A phenylalanine on a helix, with glutamines and glutamates nearby, marks the site this nanobody is modelled against. The target is a winged helix-turn-helix domain-containing protein from Archaea. All structures and binding effects described here are computed, not measured.

Target sequence: MKGKKRERILRVLLNNPNGSLSQYRIAKEAGCTHVWVLKVLAKLEKKKLIKKTKIIDIQGLFSYWLEISNYPLYREYNIQNPLELLKTTPLKYALTTYYAESLTQHYLFPSRVDIYVQEQDLEAWHTLLTKNGLVGKGNTRILLDDEHVFYANQKKTDYRIVSTPQLILDLFREQGVAIEAAQMLMKKEYHDLIQ

Starting nanobody: QVQLVETGGGLVQPGGSLKLSCAASGSISRMFKAGWYRQAPGKQRELVATMVGKRRTNSEDSVKGRFTISRDNAKNTVYLQMNSLKPEDTAVYYCNAEIELLSGTQYWGQGTQVTVSS

Modelled complex:
């Protein structure tokens, strides 16, 4: 909520990079006032990252997002077969990082299951996960961030994953070989903007 | 294009502290990754700490809890705060930065000597 509205606008822009959305539509999809959208867009235009609502510097815009984005809060669990739980749960979630990348382009070997969850479902997730494992350092994390992280999320096979711009951001923050995966996704998703 | 210059090294007793600075000749506001590496005599250069963006940091296990990487974009400077220094921390410390997200280009400083000795 606090300061999160900038990230919402960035997420909307990065999911709609070609200027197809009006300022009014961006405000609706980011869940913020039109006045706030104008302020943020003016700042981005001054930095030469956009023109009106069209992205003109994709690398610069991701760099800005990396600068302002807070790392999500998380809880760690060691779970037997965490992906099976995701196939059957009615709880809202979105995979990110290693498994979302693997479902998208198969570059990384999955080493951890990271899922965004809704704040109101935290107790339900805790109950589900502790029936199937233990709290502590392990193979699974539930992540808590702004609800808007679910914006434009995708279905891949039996799973829900974050939007591609969110996946790119999250992979850059993982560092190591995940940076290579983030770069591959950026080049593929934004090919027309990188030449 | 971008030059990095480390300062703040020196001789310090075990248990002491130092703060290394890495000043950049250009703006680091677009820098996506910064790191500190060290190289002891006869050893390979090893990673000490990294920072992605402004807020995501990692440290090597041997320095975790003792060393902290940070940056100040207004001063175009990356820092390494080193606490509870041990003789095995003796090395030349190098600053590293990656400015472009899609480039493999890394920028390196010349290094600053840190010596931990009684």
């Amino acid at each position: 909520m606090k300061g999160k509205k900038r990230e919402r606008i960035l997420r909307v822009l990065l999911n709609n990079p070609n200027g197809s959305l009006s300022q009014y539509r961006i405000a609706k999809e980011a869940g913020c006032t039109h006045v706030w959208v104008l302020k943020v867009l003016a700042k981005l235009e001054k930095k030469k990252l956009i023109k009106k609502t069209k992205i003109i510097d994709i690398q610069g815009l991701f760099s800005y997002w990396l600068e302002i984005s807070n790392y999500p809060l998380y809880r760690e669990y060691n779970i037997q077969n965490p992906l099976e739980l995701l196939k059957t749960t009615p709880l809202k979630y979105a995979l990110t990082t290693y498994y979302a990348e693997s479902l998208t382009q198969h570059y990384l070997f999955p080493s951890r299951v990271d899922i965004y969850v809704q704040e109101q479902d935290l107790e339900a997730w805790h109950t589900l996960l502790t029936k199937n494992g233990l709290v502590g350092k392990g193979n699974t994390r539930i992540l808590l961030d702004d609800e808007h992280v679910f914006y434009a999320n995708q279905k891949k096979t039996d799973y829900r994953i974050v939007s591609t711009p969110q996946l790119i951001l999250d992979l850059f923050r993982e560092q190591g070989v995940a940076i290579e995966a983030a770069q591959m996704l950026m080049k593929k998703e934004y090919h027309d903007l990188i030449q | 294009q971008v030059q990095l210059v480390e300062t703040g090294g020196g001789l310090v007793q075990p248990g002491g502290s130092l703060k290394l600075s890495c000043a950049a000749s250009g703006s680091i506001s677009r820098m996506f990754k910064a790191g500190w590496y060290r190289q002891a005599p006869g050893k390979q250069r090893e990673l000490v700490a990294t920072m992605v963006g402004k807020r995501r940091t990692n440290s090597e296990d041997s320095v975790k809890g003792r060393f902290t990487i940070s940056r100040d974009n207004a001063k175009n400077t990356v820092y390494l705060q080193m606490n509870s220094l041990k003789p095995e921390d003796t090395a030349v410390y190098y600053c590293n930065a990656e400015i472009e997200l899609l480039s493999g280009t890394q920028y390196w400083g010349q290094g600053t000597q840190v010596t931990v000795s009684s």

Numbering runs sequentially along each chain and follows no antibody scheme. The target's phenylalanine is Phe172, and the starting binder meets it with Phe32 from CDR1 and Leu101 from CDR3, while CDR2 lies against neighboring residues. Each variant is made from, and compared with, the best design so far.

## Tyrosine at 54

What happens on changing lysine 54 to tyrosine in the binder's CDR2? Predicted affinity is lower. Lys54 rests against the target's Glu67, where a positive charge may be welcome. Tyrosine gives up that charge, and the variant has no reliable modelled position on the target.

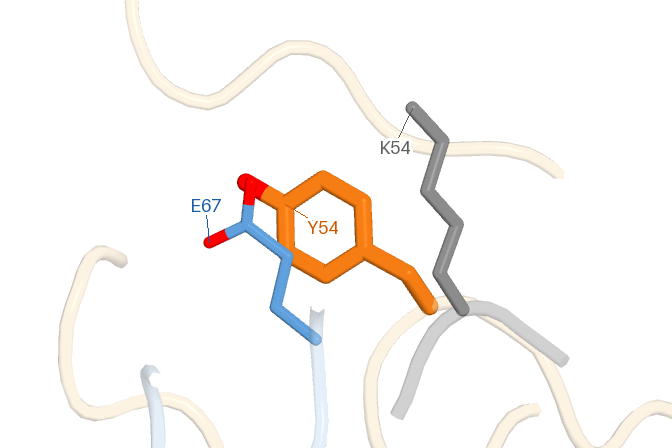
Lysine 54 to tyrosine is shown beside target Glu67, with the old side chain gray, the new one orange and the target blue. In every panel, a dashed line is a polar contact in that particular model; the description keeps to bonds found in a majority of the models.

## Leucine at 52

How does the binder respond to valine 52 to leucine, also in CDR2? The predicted effect is negative. Val52 lies against target Arg173 and Gln175, whereas leucine's contacts are uncertain. Both are hydrophobic, so the extra length or different branching is the likely problem.

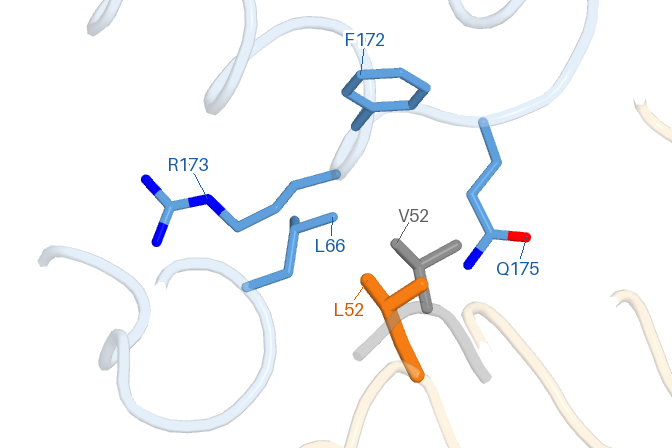
Valine 52 to leucine appears among target Leu66, Phe172, Arg173 and Gln175.

## Histidine at 54

What about lysine 54 to histidine? This edit is computed to be unfavorable, and no dependable complex emerges. Histidine is shorter than lysine and mostly neutral, so, like tyrosine, it may be a poorer neighbor for the target's acidic Glu67.

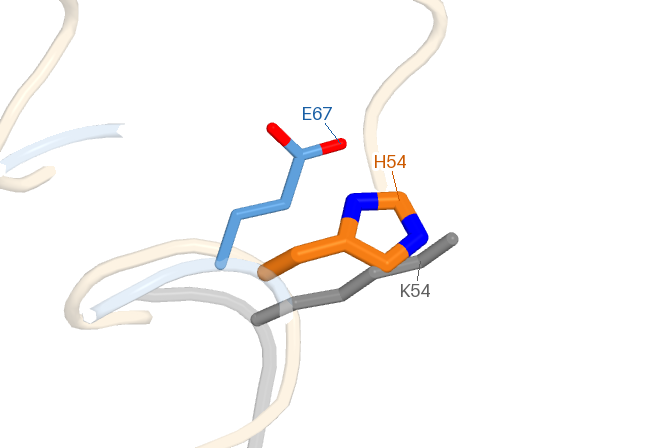
Lysine 54 to histidine is drawn next to target Glu67.

## Arginine at 102

In CDR3, what follows from leucine 102 to arginine? Predicted affinity is lower. The binder's Leu102 nestles among target Gln59, Gln183, Met186, Lys187 and Ile194, and its backbone hydrogen-bonds to Gln59. Arginine cannot be placed with confidence, but its charge plausibly suits neither the hydrophobic side chains nor the lysine there.

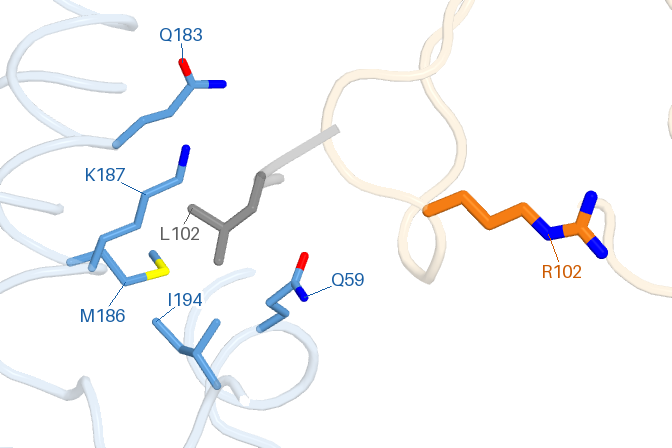
Leucine 102 to arginine is overlaid on the earlier pose, with target Gln59, Gln183, Met186, Lys187 and Ile194.

## Aspartate at 102

How does the opposite charge fare, with leucine 102 to aspartate? Again the predicted effect is negative. Aspartate could in principle pair with target Lys187, but no trustworthy arrangement is found. Since both charges lose, leucine's hydrophobic packing is probably what this patch rewards.

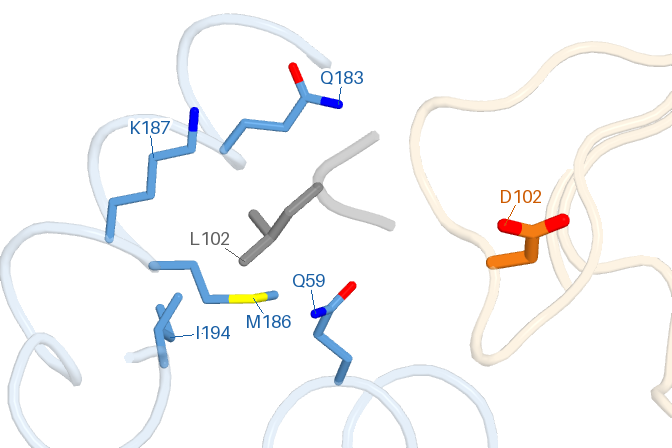
Leucine 102 to aspartate is overlaid on the earlier pose, near target Met186, Lys187 and Ile194.

## Glycine at 101

What does leucine 101 to glycine do, one step back along CDR3? It is computed to be unfavorable. The binder's Leu101 touches target Gln59, Phe62 and Phe172, with backbone hydrogen bonds to Gln59 and Gln183. Glycine removes the side chain and loosens the backbone, and either could explain why the variant finds no clear seat.

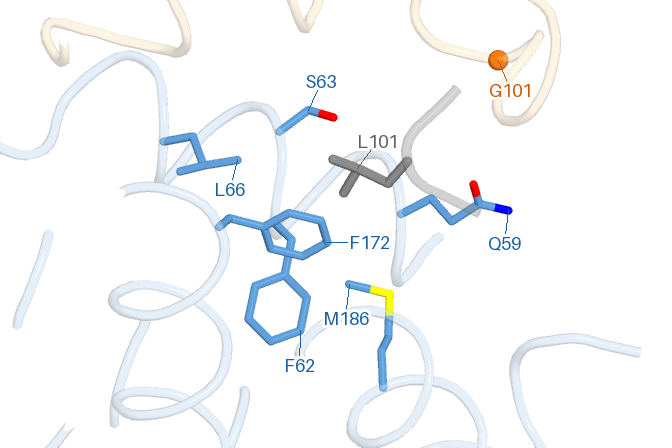
Leucine 101 to glycine is superimposed on the earlier pose, near target Gln59, Phe62 and Phe172.

## Histidine at 50

Back in CDR2, what comes of threonine 50 to histidine? Predicted affinity is lower, so the starting nanobody remains the best design so far. Its Thr50 hydrogen-bonds to target Gln175. Histidine can form such bonds too, but its ring may not fit the same geometry; the modelled complex is too uncertain to tell.

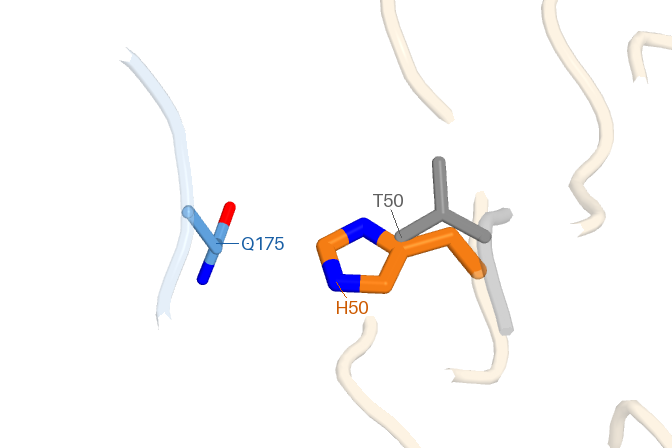
Threonine 50 to histidine is shown with target Gln175.

## Histidine at 55

What is the effect of arginine 55 to histidine in the same loop? Predicted affinity is higher, and the edit is carried forward. Arg55 lies against target Asn70 and hydrogen-bonds to it and to the Glu67 backbone. His55 instead leans on target Tyr71, which the binder's Arg56 no longer touches.

Meanwhile the binder's Lys54 leaves target Glu67, settles against Ile68, and hydrogen-bonds to Asn70 and the Ile68 backbone. The gain may owe as much to this rearrangement as to histidine itself.

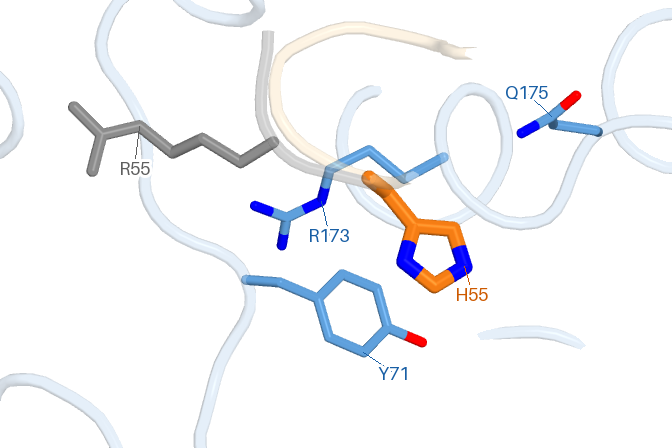
Arginine 55 to histidine is shown with the old binder laid onto the new pose, beside target Tyr71, Arg173 and Gln175.

## Tryptophan at 52, phenylalanine at 55

What if valine 52 to tryptophan comes together with histidine 55 to phenylalanine? The predicted effect is strongly negative. Beforehand, Val52 touches target Arg173 and Gln175, and His55 touches target Tyr71; afterward, the binder has no convincing placement. Crowding at 52 would agree with the leucine result, but the edits cannot be separated.

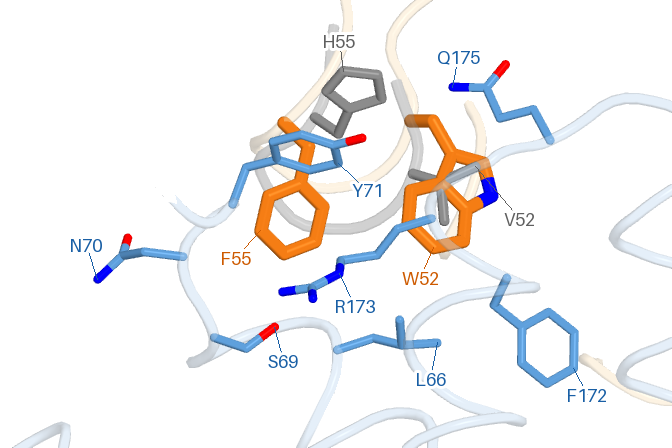
Valine 52 to tryptophan and histidine 55 to phenylalanine appear near target Tyr71, Phe172, Arg173 and Gln175.

## Alanine at 55

How does histidine 55 to alanine turn out? It is computed to be favorable and becomes the best design so far. Ala55 keeps the contact with target Tyr71, also touches Arg173, and hydrogen-bonds through its own backbone to Gln175. The binder's Val52 now reaches target Phe172. A smaller side chain apparently lets the loop sit closer.

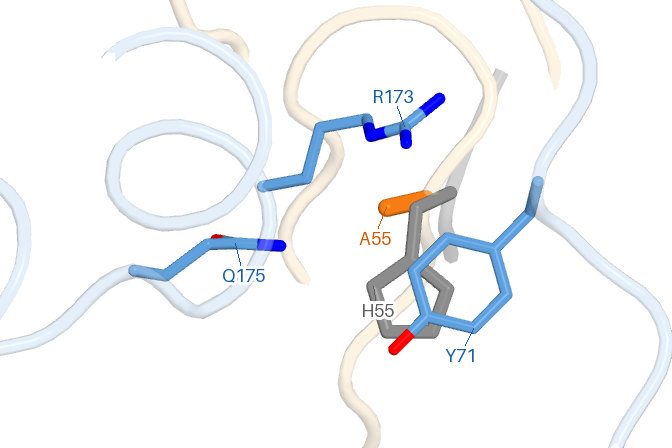
Histidine 55 to alanine is drawn with target Tyr71, Arg173 and Gln175.

## Isoleucine at 101, alanine at 103

What results from pairing leucine 101 to isoleucine with serine 103 to alanine in CDR3? Predicted affinity is much lower. The binder's Leu101 by now touches target Met186 as well as Gln59, Phe62 and Phe172, while its Ser103 has no lasting target contact. The variant's contacts are uncertain. Altered branching or the lost hydroxyl might disturb the loop, but neither edit is isolated.

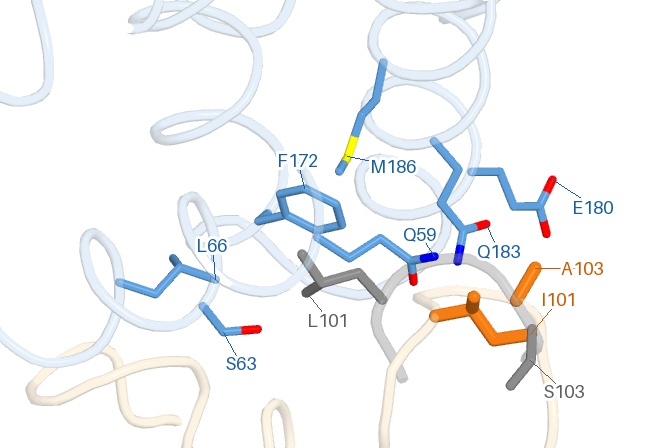
Leucine 101 to isoleucine and serine 103 to alanine are overlaid on the earlier pose, near target Gln59, Phe172, Gln183 and Met186.

## Phenylalanine at 101

And leucine 101 to phenylalanine, alone? The predicted effect is strongly negative, with no reliable docking. A ring might seem a natural partner for target Phe62 and Phe172, but the space leucine fills between them may not take a larger, flat side chain.

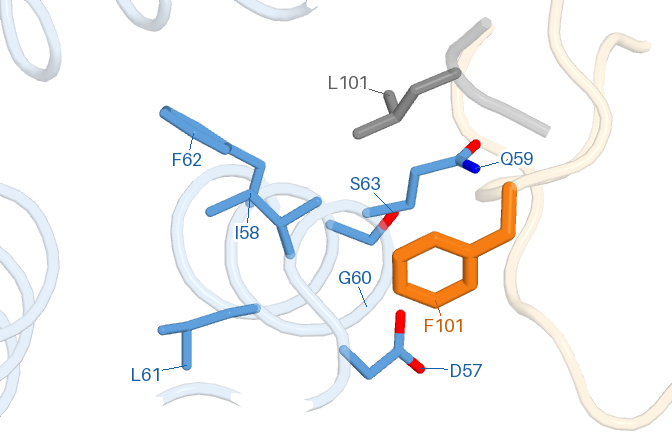
Leucine 101 to phenylalanine is superimposed on the earlier pose, alongside target Asp57 through Ser63.

## Glutamine at 52

What does a polar edit, valine 52 to glutamine, bring? Predicted affinity is far lower. Val52 sits against target Leu66, Phe172 and Gln175, and glutamine trades this packing for hydrogen bonds to the backbone of Phe172 and Glu174. Among other shifts, the binder's Thr50 loses its bond to target Gln175. The new bonds seemingly do not repay the lost packing and the cost of taking a polar group out of water.

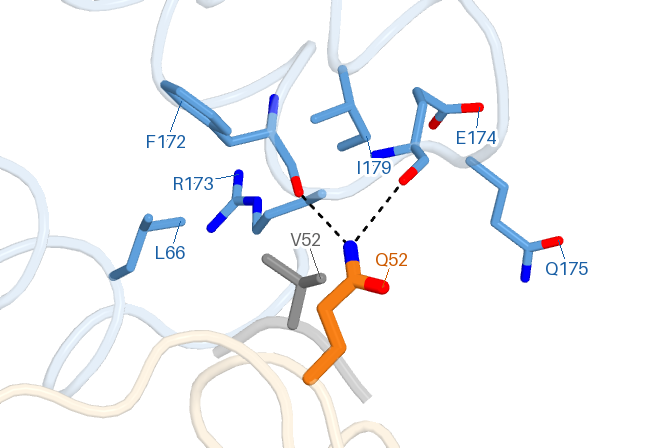
Valine 52 to glutamine appears among target Leu66, Phe172, Glu174 and Gln175.

## Tyrosine at 55, alanine at 103

How do alanine 55 to tyrosine and serine 103 to alanine fare together? The pair is computed to be highly unfavorable, and the binder's position is left unresolved. Tyrosine may undo Ala55's close approach to target Tyr71, Arg173 and Gln175. However, losing the binder's Ser103 also accompanied an earlier large drop, so that edit may contribute.

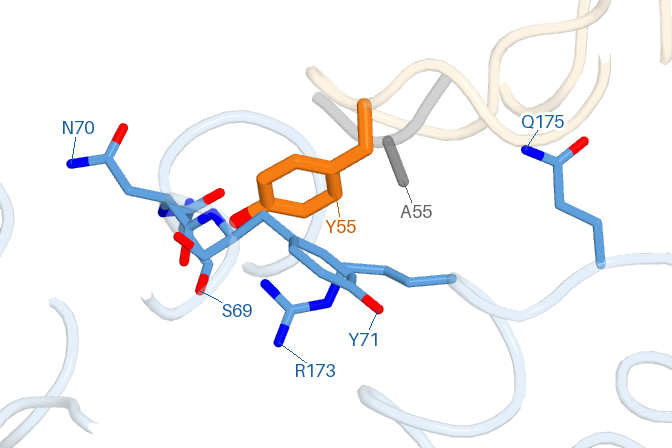
Alanine 55 to tyrosine is overlaid on the earlier pose, near target Tyr71, Arg173 and Gln175.

## Tyrosine at 33

In CDR1, what happens with lysine 33 to tyrosine? Predicted affinity is much lower. The binder's Lys33 rests on target Ile179, presumably through its flexible carbon chain. A rigid ring may not fit there, though without a credible modelled complex this remains a guess.

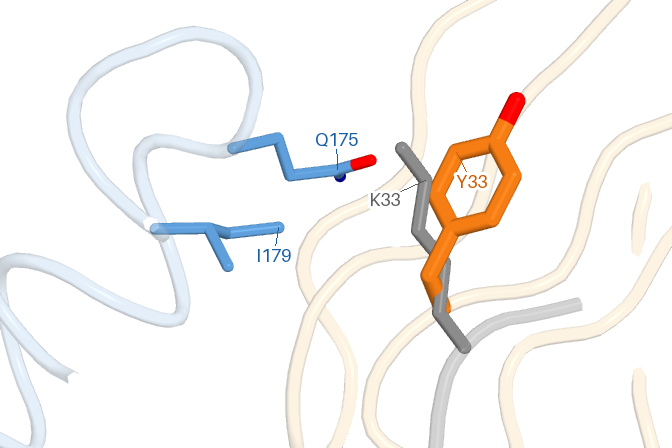
Lysine 33 to tyrosine is superimposed on the earlier pose, with target Gln175 and Ile179.

## Tryptophan at 32

What about its neighbor, with phenylalanine 32 to tryptophan? The predicted effect is negative. Either ring touches target Leu66, Phe172 and Ile179, so those contacts do not explain the result. The larger ring may nudge CDR2, since the binder's Val52 loses its packing against target Phe172, as does its Lys54 against target Asn70.

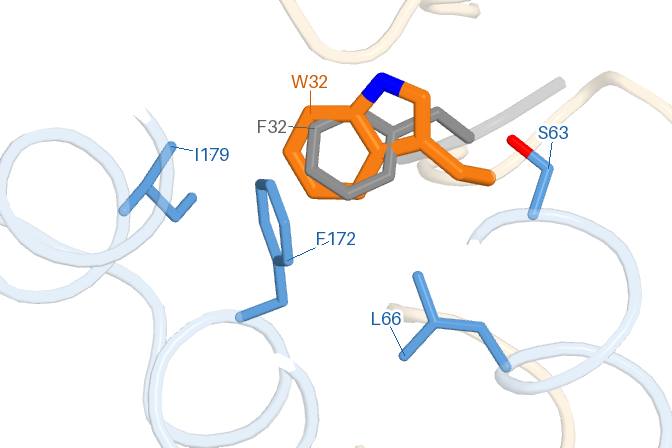
Phenylalanine 32 to tryptophan is drawn with target Ser63, Leu66, Phe172 and Ile179.

## Arginine at 57, isoleucine at 101

What if threonine 57 to arginine, in CDR2, accompanies leucine 101 to isoleucine? The predicted effect is positive, and both edits are kept. Where Thr57 hydrogen-bonds to target Gln175, Arg57 lies along that glutamine and bonds to the backbone of target Glu174. Ile101 retains leucine's contacts, while the binder's Arg30 loses a salt bridge with target Glu67.

Arginine's reach may help, but neither edit is tested alone. Isoleucine's earlier poor showing may therefore reflect its partner edit, or the absence of Arg57.

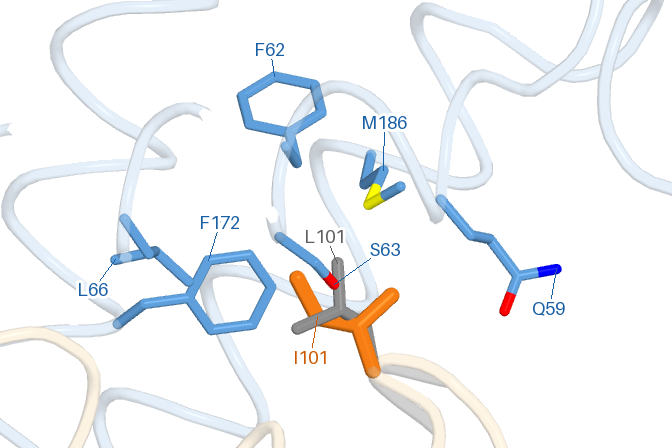
Leucine 101 to isoleucine appears among target Gln59, Phe62, Phe172 and Met186.

## Isoleucine at 53, glycine at 100

What comes of glycine 53 to isoleucine in CDR2 with glutamate 100 to glycine in CDR3? The combination is computed to be strongly unfavorable. Gly53 only grazes target Leu66, as Glu100 does target Gln59, and neither replacement holds a steady contact. Yet the binder shifts, parting its Phe32 from target Ile179, its Thr50 from Gln175 and its Val52 from Leu66. Removing or adding a glycine changes backbone freedom, so either edit may reshape a loop.

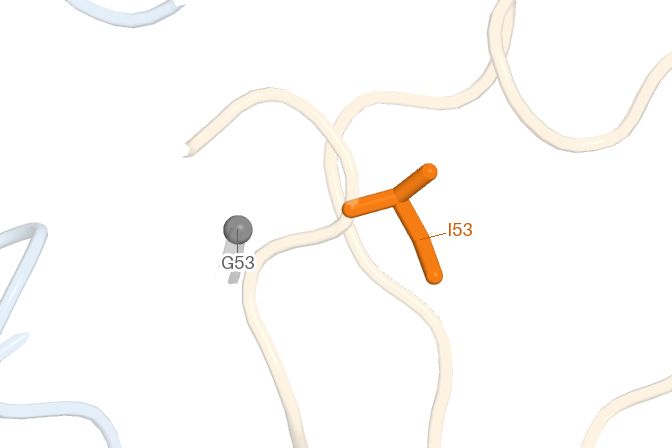
Glycine 53 to isoleucine is shown with the old binder laid onto the new pose and no target residue close enough to draw.

## The resulting design

The best design overall carries arginine 55 to alanine, threonine 57 to arginine and leucine 101 to isoleucine. Its predicted affinity is far higher than the starting nanobody's, and its interface is modelled with moderate confidence.

Final sequence: QVQLVETGGGLVQPGGSLKLSCAASGSISRMFKAGWYRQAPGKQRELVATMVGKARRNSEDSVKGRFTISRDNAKNTVYLQMNSLKPEDTAVYYCNAEIEILSGTQYWGQGTQVTVSS

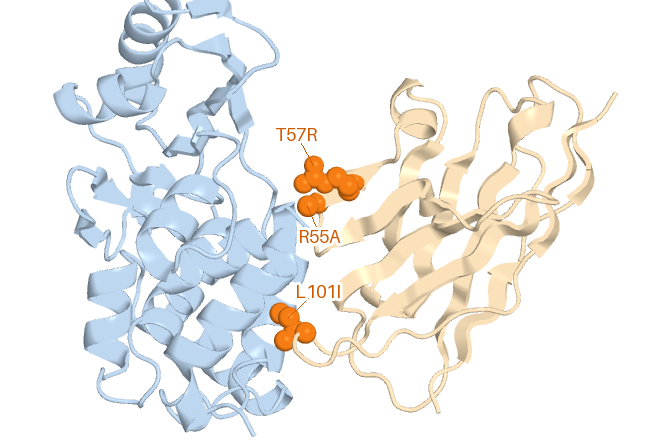
The whole final complex is shown with the target pale blue, the binder pale orange and the side chains that differ from the start as orange spheres.

The predictions favor closely sized hydrophobic side chains around target Phe172: phenylalanine at binder position 32, valine at 52, and leucine or isoleucine at 101, the latter supported only alongside Arg57. The binder's Leu102 extends this surface to target Met186 and Ile194.

In CDR2, they favor a small residue at 55 against target Tyr71 and Arg173, with hydrogen-bonding residues around it: Thr50 for target Gln175, Lys54 for target Ile68 and Asn70, and Arg57 for the backbone of target Glu174.

They disfavor charge at binder position 102, glycine or phenylalanine at 101, longer or polar side chains at 52, tryptophan at 32, and the rings tried at 33, 50 and 54. On evidence from paired edits only, they also favor keeping large rings away from 55 and leaving the binder's Gly53, Glu100 and Ser103 alone, even though these make little contact with the target.